The target was an actinomycete 1,4-dihydroxy-2-naphthoyl-CoA hydrolase, or possibly one domain of it, an enzyme of menaquinone biosynthesis. The site spanned its N-terminal segment, a neighboring strand, a helix face and nearby loops. The binder was a nanobody, numbered here sequentially along its chain. All structures and binding effects were computed rather than measured.

Target sequence: MLRTAGTLVERMGIELVEAAPERLVATMPVAGNTQPYGLLHGGASVVLAETLGSVGAALHAGPDRVAVGVDVNATHHRAVREGTVTGTAEPLHLGRTTASYQVVVTDEAGRRVCTARITSQLRDAPPR

Starting nanobody, the first working design: EVQLLESGGGLVQPGGSLRLSCAASGRDFLLYSLAWFRQAPGKERELVSEIDMFGRTKYADSVKGRFTISRDNSKNTLYLQMNSLKPEDTAVYYCNAERSLFRRGDEYWGQGTLVTVSS

Predicted complex (target, then binder):
């Protein structure tokens, strides 16, 4: 079985809710992912976004190719103190050699917390 | 909630082939890692093959080169093509689905389909 024990995703409580090349959704708790003043760490939002962009790119690439992250850009708009944030990824470009996703992180009221762009390069998978 | 139903088992001679199917009902089939397990009489259940949400596969050493796992996400169906069957492949084969990448606890099993390899 594919397992996530000991991975960053597991440690951060990220849960995939919806996954298709055209749309991905995941959640992440604020608790356990805070910076020293008790607010959601901006870097945690980036990890959520990178995860969604990478999963989307991998789904687009298919089993015989791999997606390798090459760029992450993020802008943080709003602080979050508690609860759960939701990342929603939609493609900007799904090509043969590149895939790009926009990821918007929202709080429980649907307010925009972070906007990110994730770009991956698609390559043939090594022989198994 | 996911329900799994295996089919395609039966009696076959050594060297023969069978194709197992596992029809899944419920939502979010794509989110699951899927696997075939088998249990022979008097033995513990063992992993035969698995396929993750990205289509990447793994096989037990005893079946490599003979068995092929695949999934059709548009039909919510998992397959196992079994070629060059041997008497030691005789077992009840189970379909398994586990939520991919994130949480344990969302794991589902079928009721099994019997494969008998005998002359």
């Amino acid at each position: 079985m594919l397992r996530t024990a000991g991975t960053l995703v597991e440690r951060m409580g990220i849960e995939l809710v919806e996954a298709a090349p055209e749309r991905l959704v995941a959640t992440m708790p604020v608790a356990g992912n805070t910076q020293p003043y008790g607010l959601l760490h901006g870097g945690a939002s980036v990890v959520l976004a990178e995860t969604l962009g990478s999963v989307g790119a991998a789904l687009h690439a298919g089993p015989d190719r791999v997606a390798v992250g090459v760029d992450v850009n993020a802008t943080h708009h709003r602080a979050v103190r508690e609860g759960t944030v939701t990342g929603t990824a939609e493609p900007l470009h799904l090509g043969r050699t590149t895939a790009s996703y926009q990821v918007v992180v929202t709080d429980e009221a649907g307010r925009r917390v972070c906007t990110a762009r994730i770009t991956s390069q698609l390559r043939d998978a090594p022989p198994r | 909630e996911v329900q799994l139903l295996e089919s395609g088992g039966g009696l076959v001679q050594p060297g023969g082939s069978l194709r197992l199917s596992c029809a899944a009902s419920g939502r979010d089939f794509l989110l699951y890692s899927l696997a075939w397990f088998r249990q022979a009489p008097g033995k513990e259940r063992e992993l035969v093959s698995e396929i993750d949400m990205f289509g990447r596969t793994k096989y037990a050493d005893s079946v490599k080169g003979r068995f092929t796992i695949s999934r059709d996400n548009s039909k919510n169906t998992l397959y196992l093509q079994m070629n060059s069957l041997k008497p030691e492949d005789t077992a009840v084969y189970y379909c398994n689905a586990e939520r991919s990448l994130f949480r344990r606890g969302d794991e589902y099993w079928g009721q099994g389909t019997l494969v008998t390899v005998s002359s």

## Design 1

The first substitutions were S33Y in CDR1 and M53H in CDR2. The binder's Ser33 had no steady contact, while Met53 lay against target Leu16.

The mutations severely compromised predicted affinity and were dropped. No reliable pose emerged. A bulky tyrosine may have crowded the interface, or polar histidine may have suited the leucine poorly.

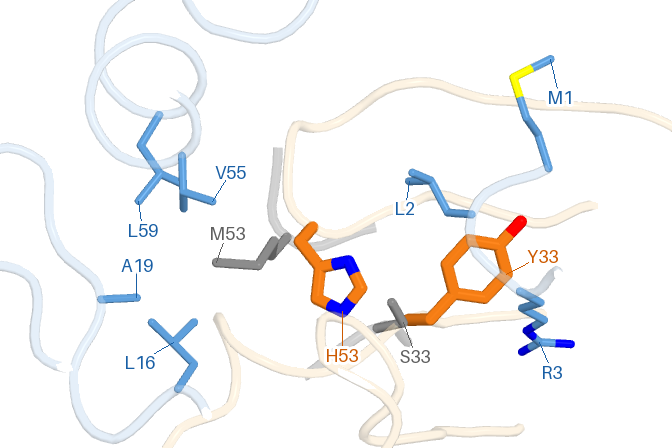
M53H and S33Y near target Leu2 and Leu16, with old side chains gray, new ones orange and target residues blue. Each close-up shows one of several predicted models, with close polar atoms joined by dashes; the text counts only contacts that most of the models share.

## Design 2

S33N was combined with E98D and L101F in CDR3. Binder Glu98 had formed a salt bridge with target Arg3, Leu101 had touched Thr4, and Ser33 had no regular partner.

The set seemed to help modelled binding and became the working design. Asn33 hydrogen-bonded to the backbone of target Leu2, and Phe101 covered Leu2, Thr4 and Val9. The shorter Asp98 lost the salt bridge, so the broader nonpolar contact and new hydrogen bond probably outweighed it.

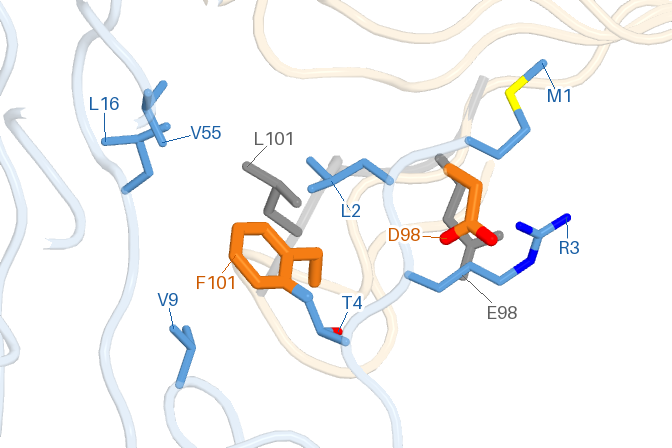
L101F and E98D beside target Leu2, Arg3, Thr4 and Val9.

## Design 3

Next came G55L in CDR2 and F101Y. Binder Gly55 had grazed target Pro63, and Phe101 had rested on Leu2, Thr4 and Val9.

The predicted outcome was a decline, and neither was kept. Leu55 settled against Pro63, but Tyr101 retained only Leu2, and binder Leu31 left target Ala19. Tyrosine's hydroxyl may have fitted poorly in this largely nonpolar patch.

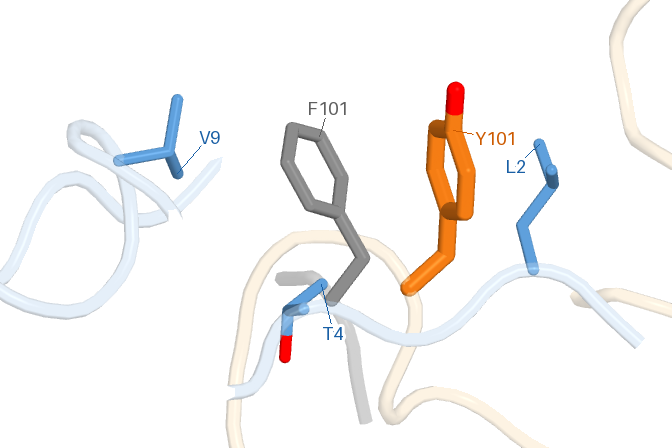
F101Y with target Leu2, Thr4 and Val9.

## Design 4

This design carried M53V and F102Y. In the working design, Met53 touched target Leu2 and Phe102 touched Leu16.

With both in place, predicted binding was weaker, so they were discarded. Val53 only brushed target Leu59, and Tyr102 lay against Glu15. Binder Asp52 gained Leu2 and Asp98 bridged to Arg3, but Leu30 and Leu31 lost Ala19, and Phe101 lost Leu2. Valine probably lacked methionine's reach.

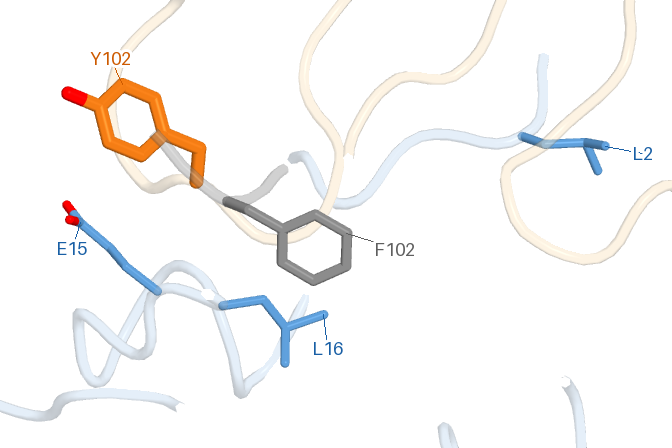
F102Y near target Leu2, Glu15 and Leu16.

## Design 5

R56K in CDR2 was paired with F101H. Binder Arg56 had leaned on target Pro63, while Phe101 occupied the Leu2, Thr4 and Val9 patch.

The pair sharply compromised computed affinity and was dropped. Lys56 skimmed Pro63, Arg65 and Val66, His101 scarcely reached Leu2, and binder Leu30 lost Ala19. As with tyrosine, a more polar ring at 101 appeared to suit the patch less well.

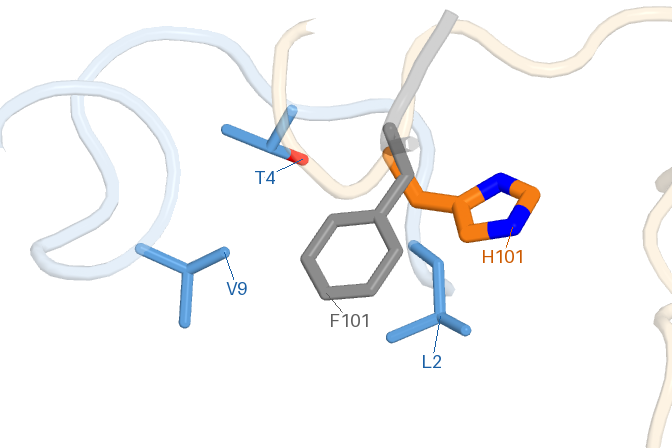
F101H with target Leu2, Thr4 and Val9.

## Design 6

The substitutions were L30F in CDR1 and I51P in CDR2. Binder Leu30 had contacted target Ala19, and Ile51 had only brushed Met1.

They seemed to hurt modelled binding badly and were rejected. The model found no dependable pose. Proline removes a backbone hydrogen-bond donor and could have distorted the strand entering CDR2, though phenylalanine might also have been too large.

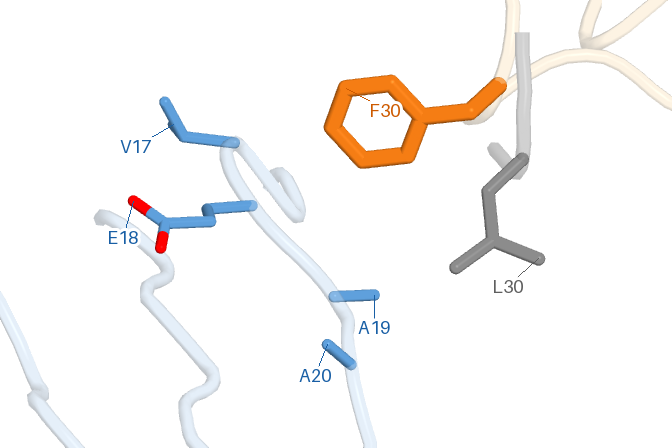
L30F overlaid on the earlier design's pose, near target Val17, Glu18, Ala19 and Ala20.

## Design 7

D52L in CDR2 came with R99M in CDR3. Binder Asp52 had sat against target Met1, and Arg99 had hydrogen-bonded to the backbone of Leu16.

The predicted result was a steep decline, and the working design stood. The complex could not be placed with confidence. Both substitutions removed polar groups, and methionine's side chain could not replace arginine as a hydrogen-bond donor.

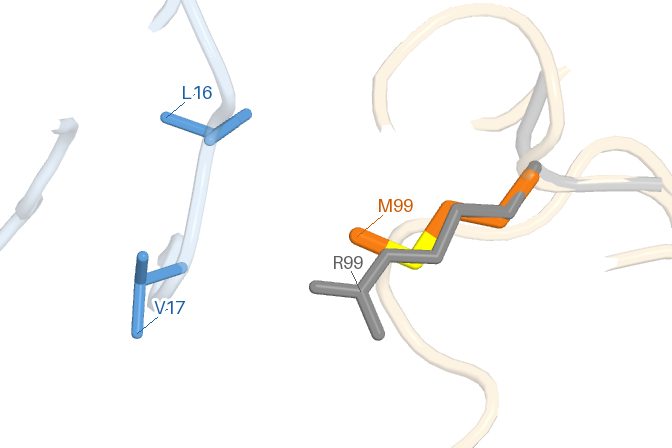
R99M overlaid on the earlier design's pose, beside target Leu16 and Val17.

## Design 8

F54Y and R56F both changed CDR2. Binder Phe54 had nestled among target Leu2, Val55, Ala58 and Leu59, with Arg56 on Pro63.

With these in place, predicted binding was far weaker, and both were dropped. No convincing pose remained. A hydroxyl in the hydrophobic patch and a rigid ring replacing flexible arginine were both plausible causes.

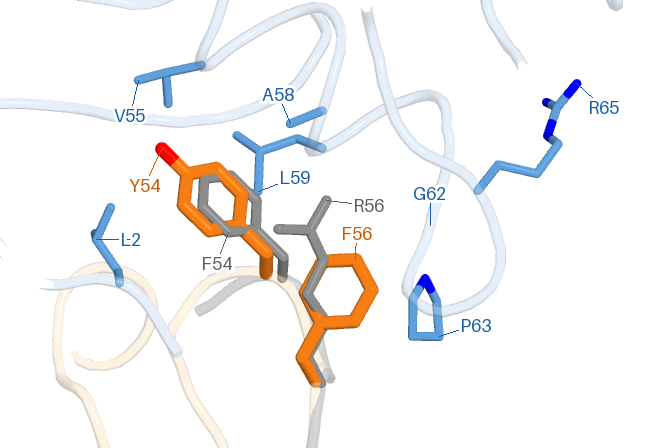
F54Y and R56F overlaid on the earlier design's pose, near target Val55, Ala58, Leu59 and Pro63.

## Design 9

E50D, also in CDR2, accompanied F54W. Binder Glu50 had touched target Met1, and Phe54 had covered Leu2 and the helix face.

These mutations greatly compromised predicted affinity and were not kept. The binding pose became uncertain. Tryptophan may have outgrown the space against the helix, or the shorter aspartate may have lost Met1.

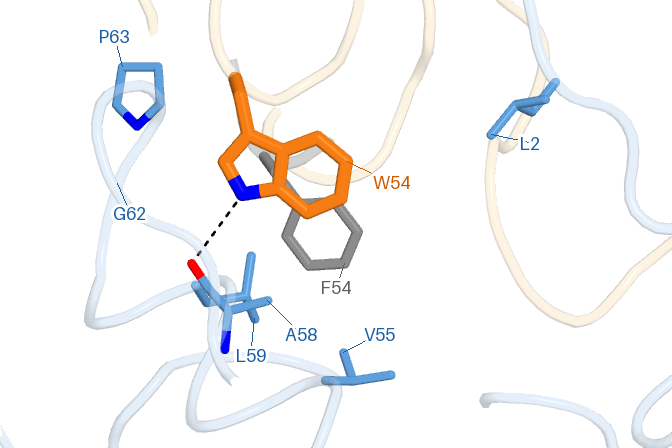
F54W among target Leu2, Val55, Ala58 and Leu59.

## Design 10

F54Y returned, with F102L and R103H in CDR3. Binder Phe54 had covered Leu2 and the helix, Phe102 had touched target Leu16, and Arg103 had grazed Glu15.

The trio seemed to hurt modelled binding and was discarded. Tyr54 kept the helix but lost Leu2, Leu102 met Glu15, and His103 moved to Glu10. Binder Leu30 also lost Ala19, and Phe101 lost Leu2, suggesting a generally looser fit. Because a pose survived, Tyr54 alone probably did not explain design 8.

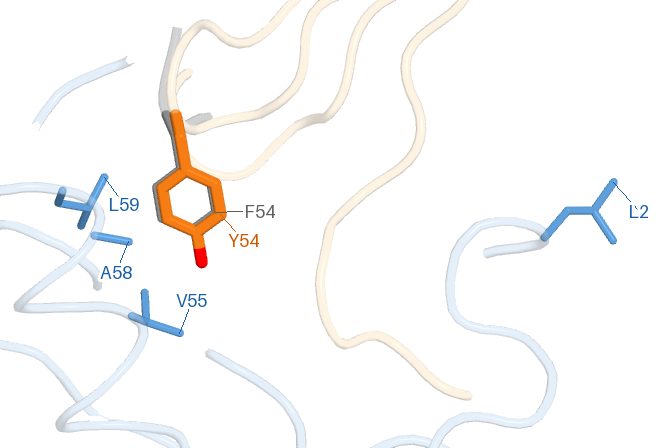
F54Y with target Leu2, Val55, Ala58 and Leu59.

## Design 11

D52Y was made together with F102Q. Binder Asp52 had contacted target Met1, and Phe102 had contacted Leu16.

The computed outcome was a large decline, so neither advanced. There was no trustworthy pose to inspect. Tyrosine may have crowded the target's N-terminus, while glutamine gave up a hydrophobic ring.

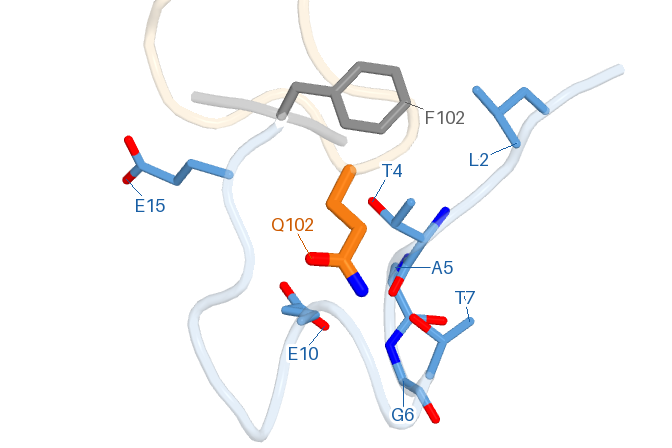
F102Q overlaid on the earlier design's pose, near target Thr4, Thr7, Glu10 and Glu15.

## Design 12

R104K and G105R altered neighboring CDR3 residues, neither of which had a steady target contact.

With them in place, predicted binding was stronger, and this became the working design. Lys104 only grazed target Glu15, and Arg105 found no consistent partner. Elsewhere, binder Phe101 gained a backbone-to-backbone hydrogen bond with Leu16, Arg103 reached Gly13, and Asp52 reached Leu2. The effect was probably indirect, perhaps because replacing flexible glycine steadied the loop.

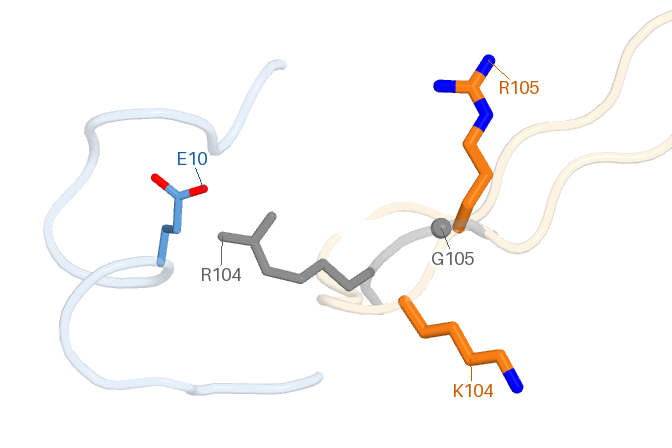
R104K and G105R with target Glu10.

## Design 13

D28G in CDR1 joined K58E in CDR2. Binder Asp28 had lightly touched target Val17, and Lys58 had lain against Met1.

The mutations boosted predicted affinity and were carried forward. Gly28 made no lasting contact. Glu58 stayed against Met1 and hydrogen-bonded to its backbone, while binder Asp52 gained a hydrogen bond to the backbone of Leu2. Carboxylates can accept bonds from exposed backbone NH groups, which likely suited this chain end, although Gly28 may have contributed.

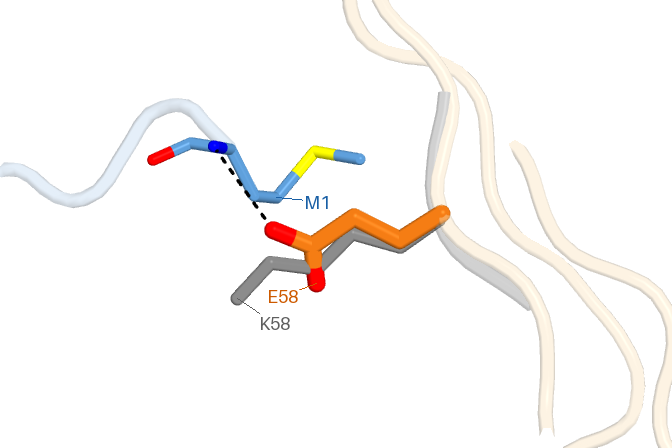
K58E beside target Met1.

## Design 14

The next pair was D52M and R103N. Binder Asp52 now touched target Met1 and Leu2 and bonded to the latter's backbone. Arg103 lay along Gly13 and Glu15, bonding to Glu15 through its own backbone.

The pair seemed very harmful to modelled binding and was dropped. No reliable pose was found, as with leucine and tyrosine at 52. That pattern suggested a need for the small carboxylate, though each replacement had a companion substitution.

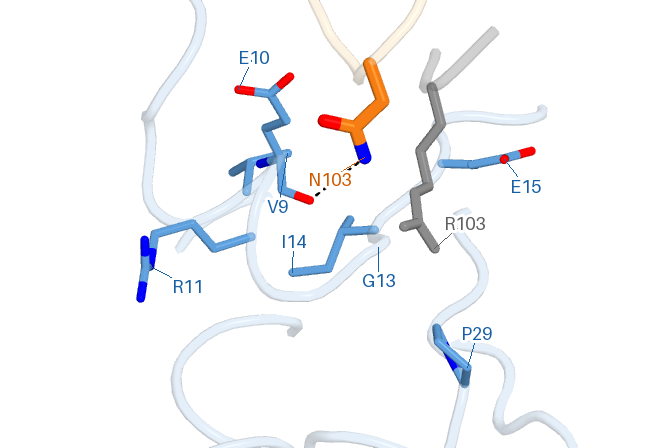
R103N near target Gly13, Ile14 and Glu15.

## Design 15

This design combined N33I, F54V and G55A. Binder Asn33 and Gly55 only brushed target Leu2 and Pro63, respectively, while Phe54 covered Leu2, Val55, Ala58 and Leu59.

The predicted outcome was essentially no change, and the working design stayed. Val54 lost target Val55, and Asp52 no longer rested on Leu2. However, Ile33 met Met1 and Arg3, Ala55 met Pro63, Phe101 reached Thr51, and Ser100 bonded to the Leu2 backbone. Gains and losses apparently balanced.

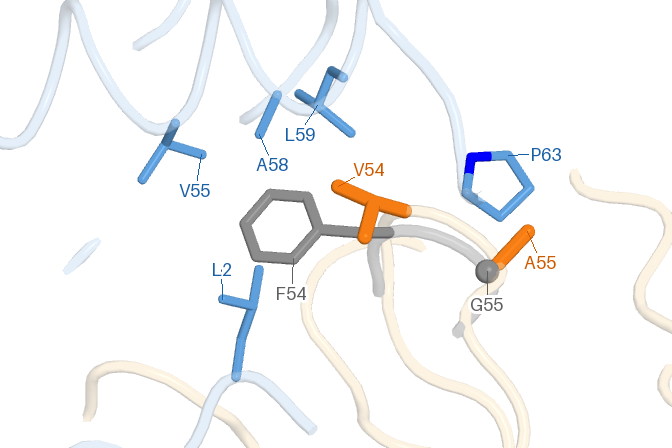
F54V and G55A with target Leu2, Val55, Ala58, Leu59 and Pro63.

## Design 16

F54I was paired with R56M. Binder Phe54 had spanned Leu2 and the helix, while Arg56 touched target Pro63 and hydrogen-bonded to the Arg65 backbone.

With both in place, predicted binding was about the same, and they were not adopted. Ile54 kept Leu2, Ala58 and Leu59. Met56 gave up the hydrogen bond but touched Met1 and Pro63, while binder Asp52 and Phe101 lost their packing against Leu2. Position 54 thus seemed to accept smaller hydrophobic residues.

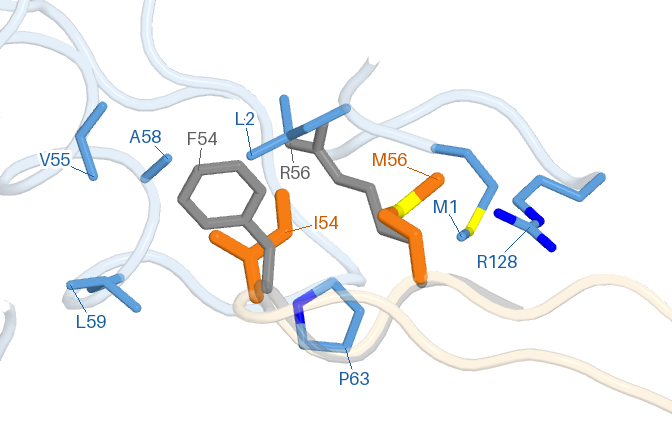
F54I and R56M near target Met1, Leu2, Ala58, Leu59 and Pro63.

## Design 17

L30R and L31A changed CDR1. Binder Leu30 had contacted target Ala19 and Leu59, and Leu31 had run along Leu16, Val17 and Glu18.

The mutations heavily compromised predicted affinity and were rejected. Arg30 shifted to Ala20, and Ala31 scarcely reached Leu16. Binder Asn33 and Ser100 gained hydrogen bonds, but Phe101 and Arg103 lost theirs to the target strand, and Asp52 lost its packing on Leu2. The leucines had probably supplied nonpolar cover that also helped seat CDR3.

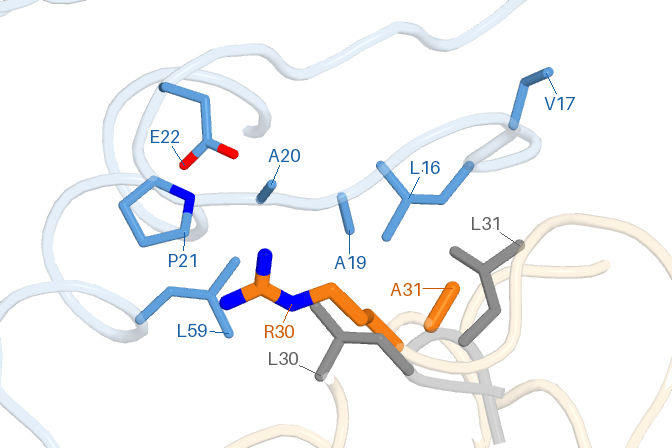
L30R and L31A near target Leu16, Val17, Ala19, Ala20 and Leu59.

## Design 18

I51V and Y59F were made in CDR2. Binder Ile51 had grazed target Met1, and Tyr59 had no steady contact.

They seemed not to matter for modelled binding and were left out. The contacts were unchanged, as might be expected of conservative substitutions at the interface's edge.

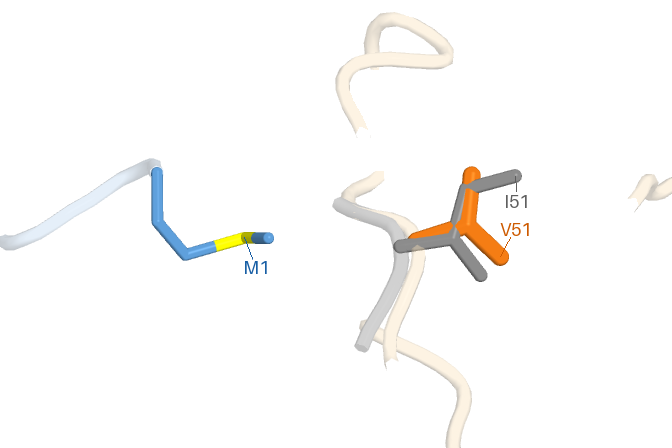
I51V beside target Met1.

## What the target asks of a binder

Design 13 was the best overall, carrying D28G, S33N, K58E, E98D, L101F, R104K and G105R. Its predicted binding was far better than the starting nanobody's, with a confidently modelled interface.

Final sequence: EVQLLESGGGLVQPGGSLRLSCAASGRGFLLYNLAWFRQAPGKERELVSEIDMFGRTEYADSVKGRFTISRDNSKNTLYLQMNSLKPEDTAVYYCNADRSFFRKRDEYWGQGTLVTVSS

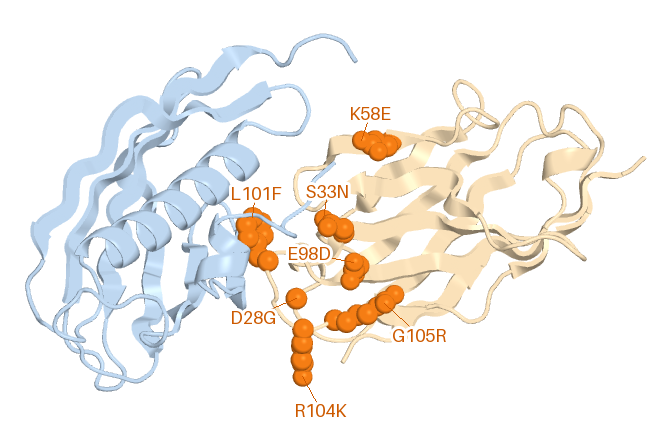
The final complex, with the target pale blue, the binder pale orange and side chains that differ from the start as orange spheres.

Because substitutions came in groups, preferences at single positions remained inferences. The predictions favored a hydrophobic center: binder Leu30 and Leu31 along the target strand, Met53 against Leu2 and Leu16, and Phe101 across Leu2, Thr4, Val9, Leu16 and Val55. Against the helix, position 54 suited phenylalanine, with valine and isoleucine tolerated.

Around that center, they favored polar partners for the target's backbone: Asp52 and Glu58 at the N-terminus, and Arg99 at Leu16. Phe102 and Arg103 lay against target Glu15, apparently helped by the substitutions at 104 and 105. Position 56 accepted arginine or methionine beside Pro63.

The predictions argued against polar rings at 101, larger rings at 54, proline at 51, and replacing Asp52, Phe102 or the CDR1 leucines. Overall, they favored close nonpolar packing ringed by hydrogen bonds to the target's backbone.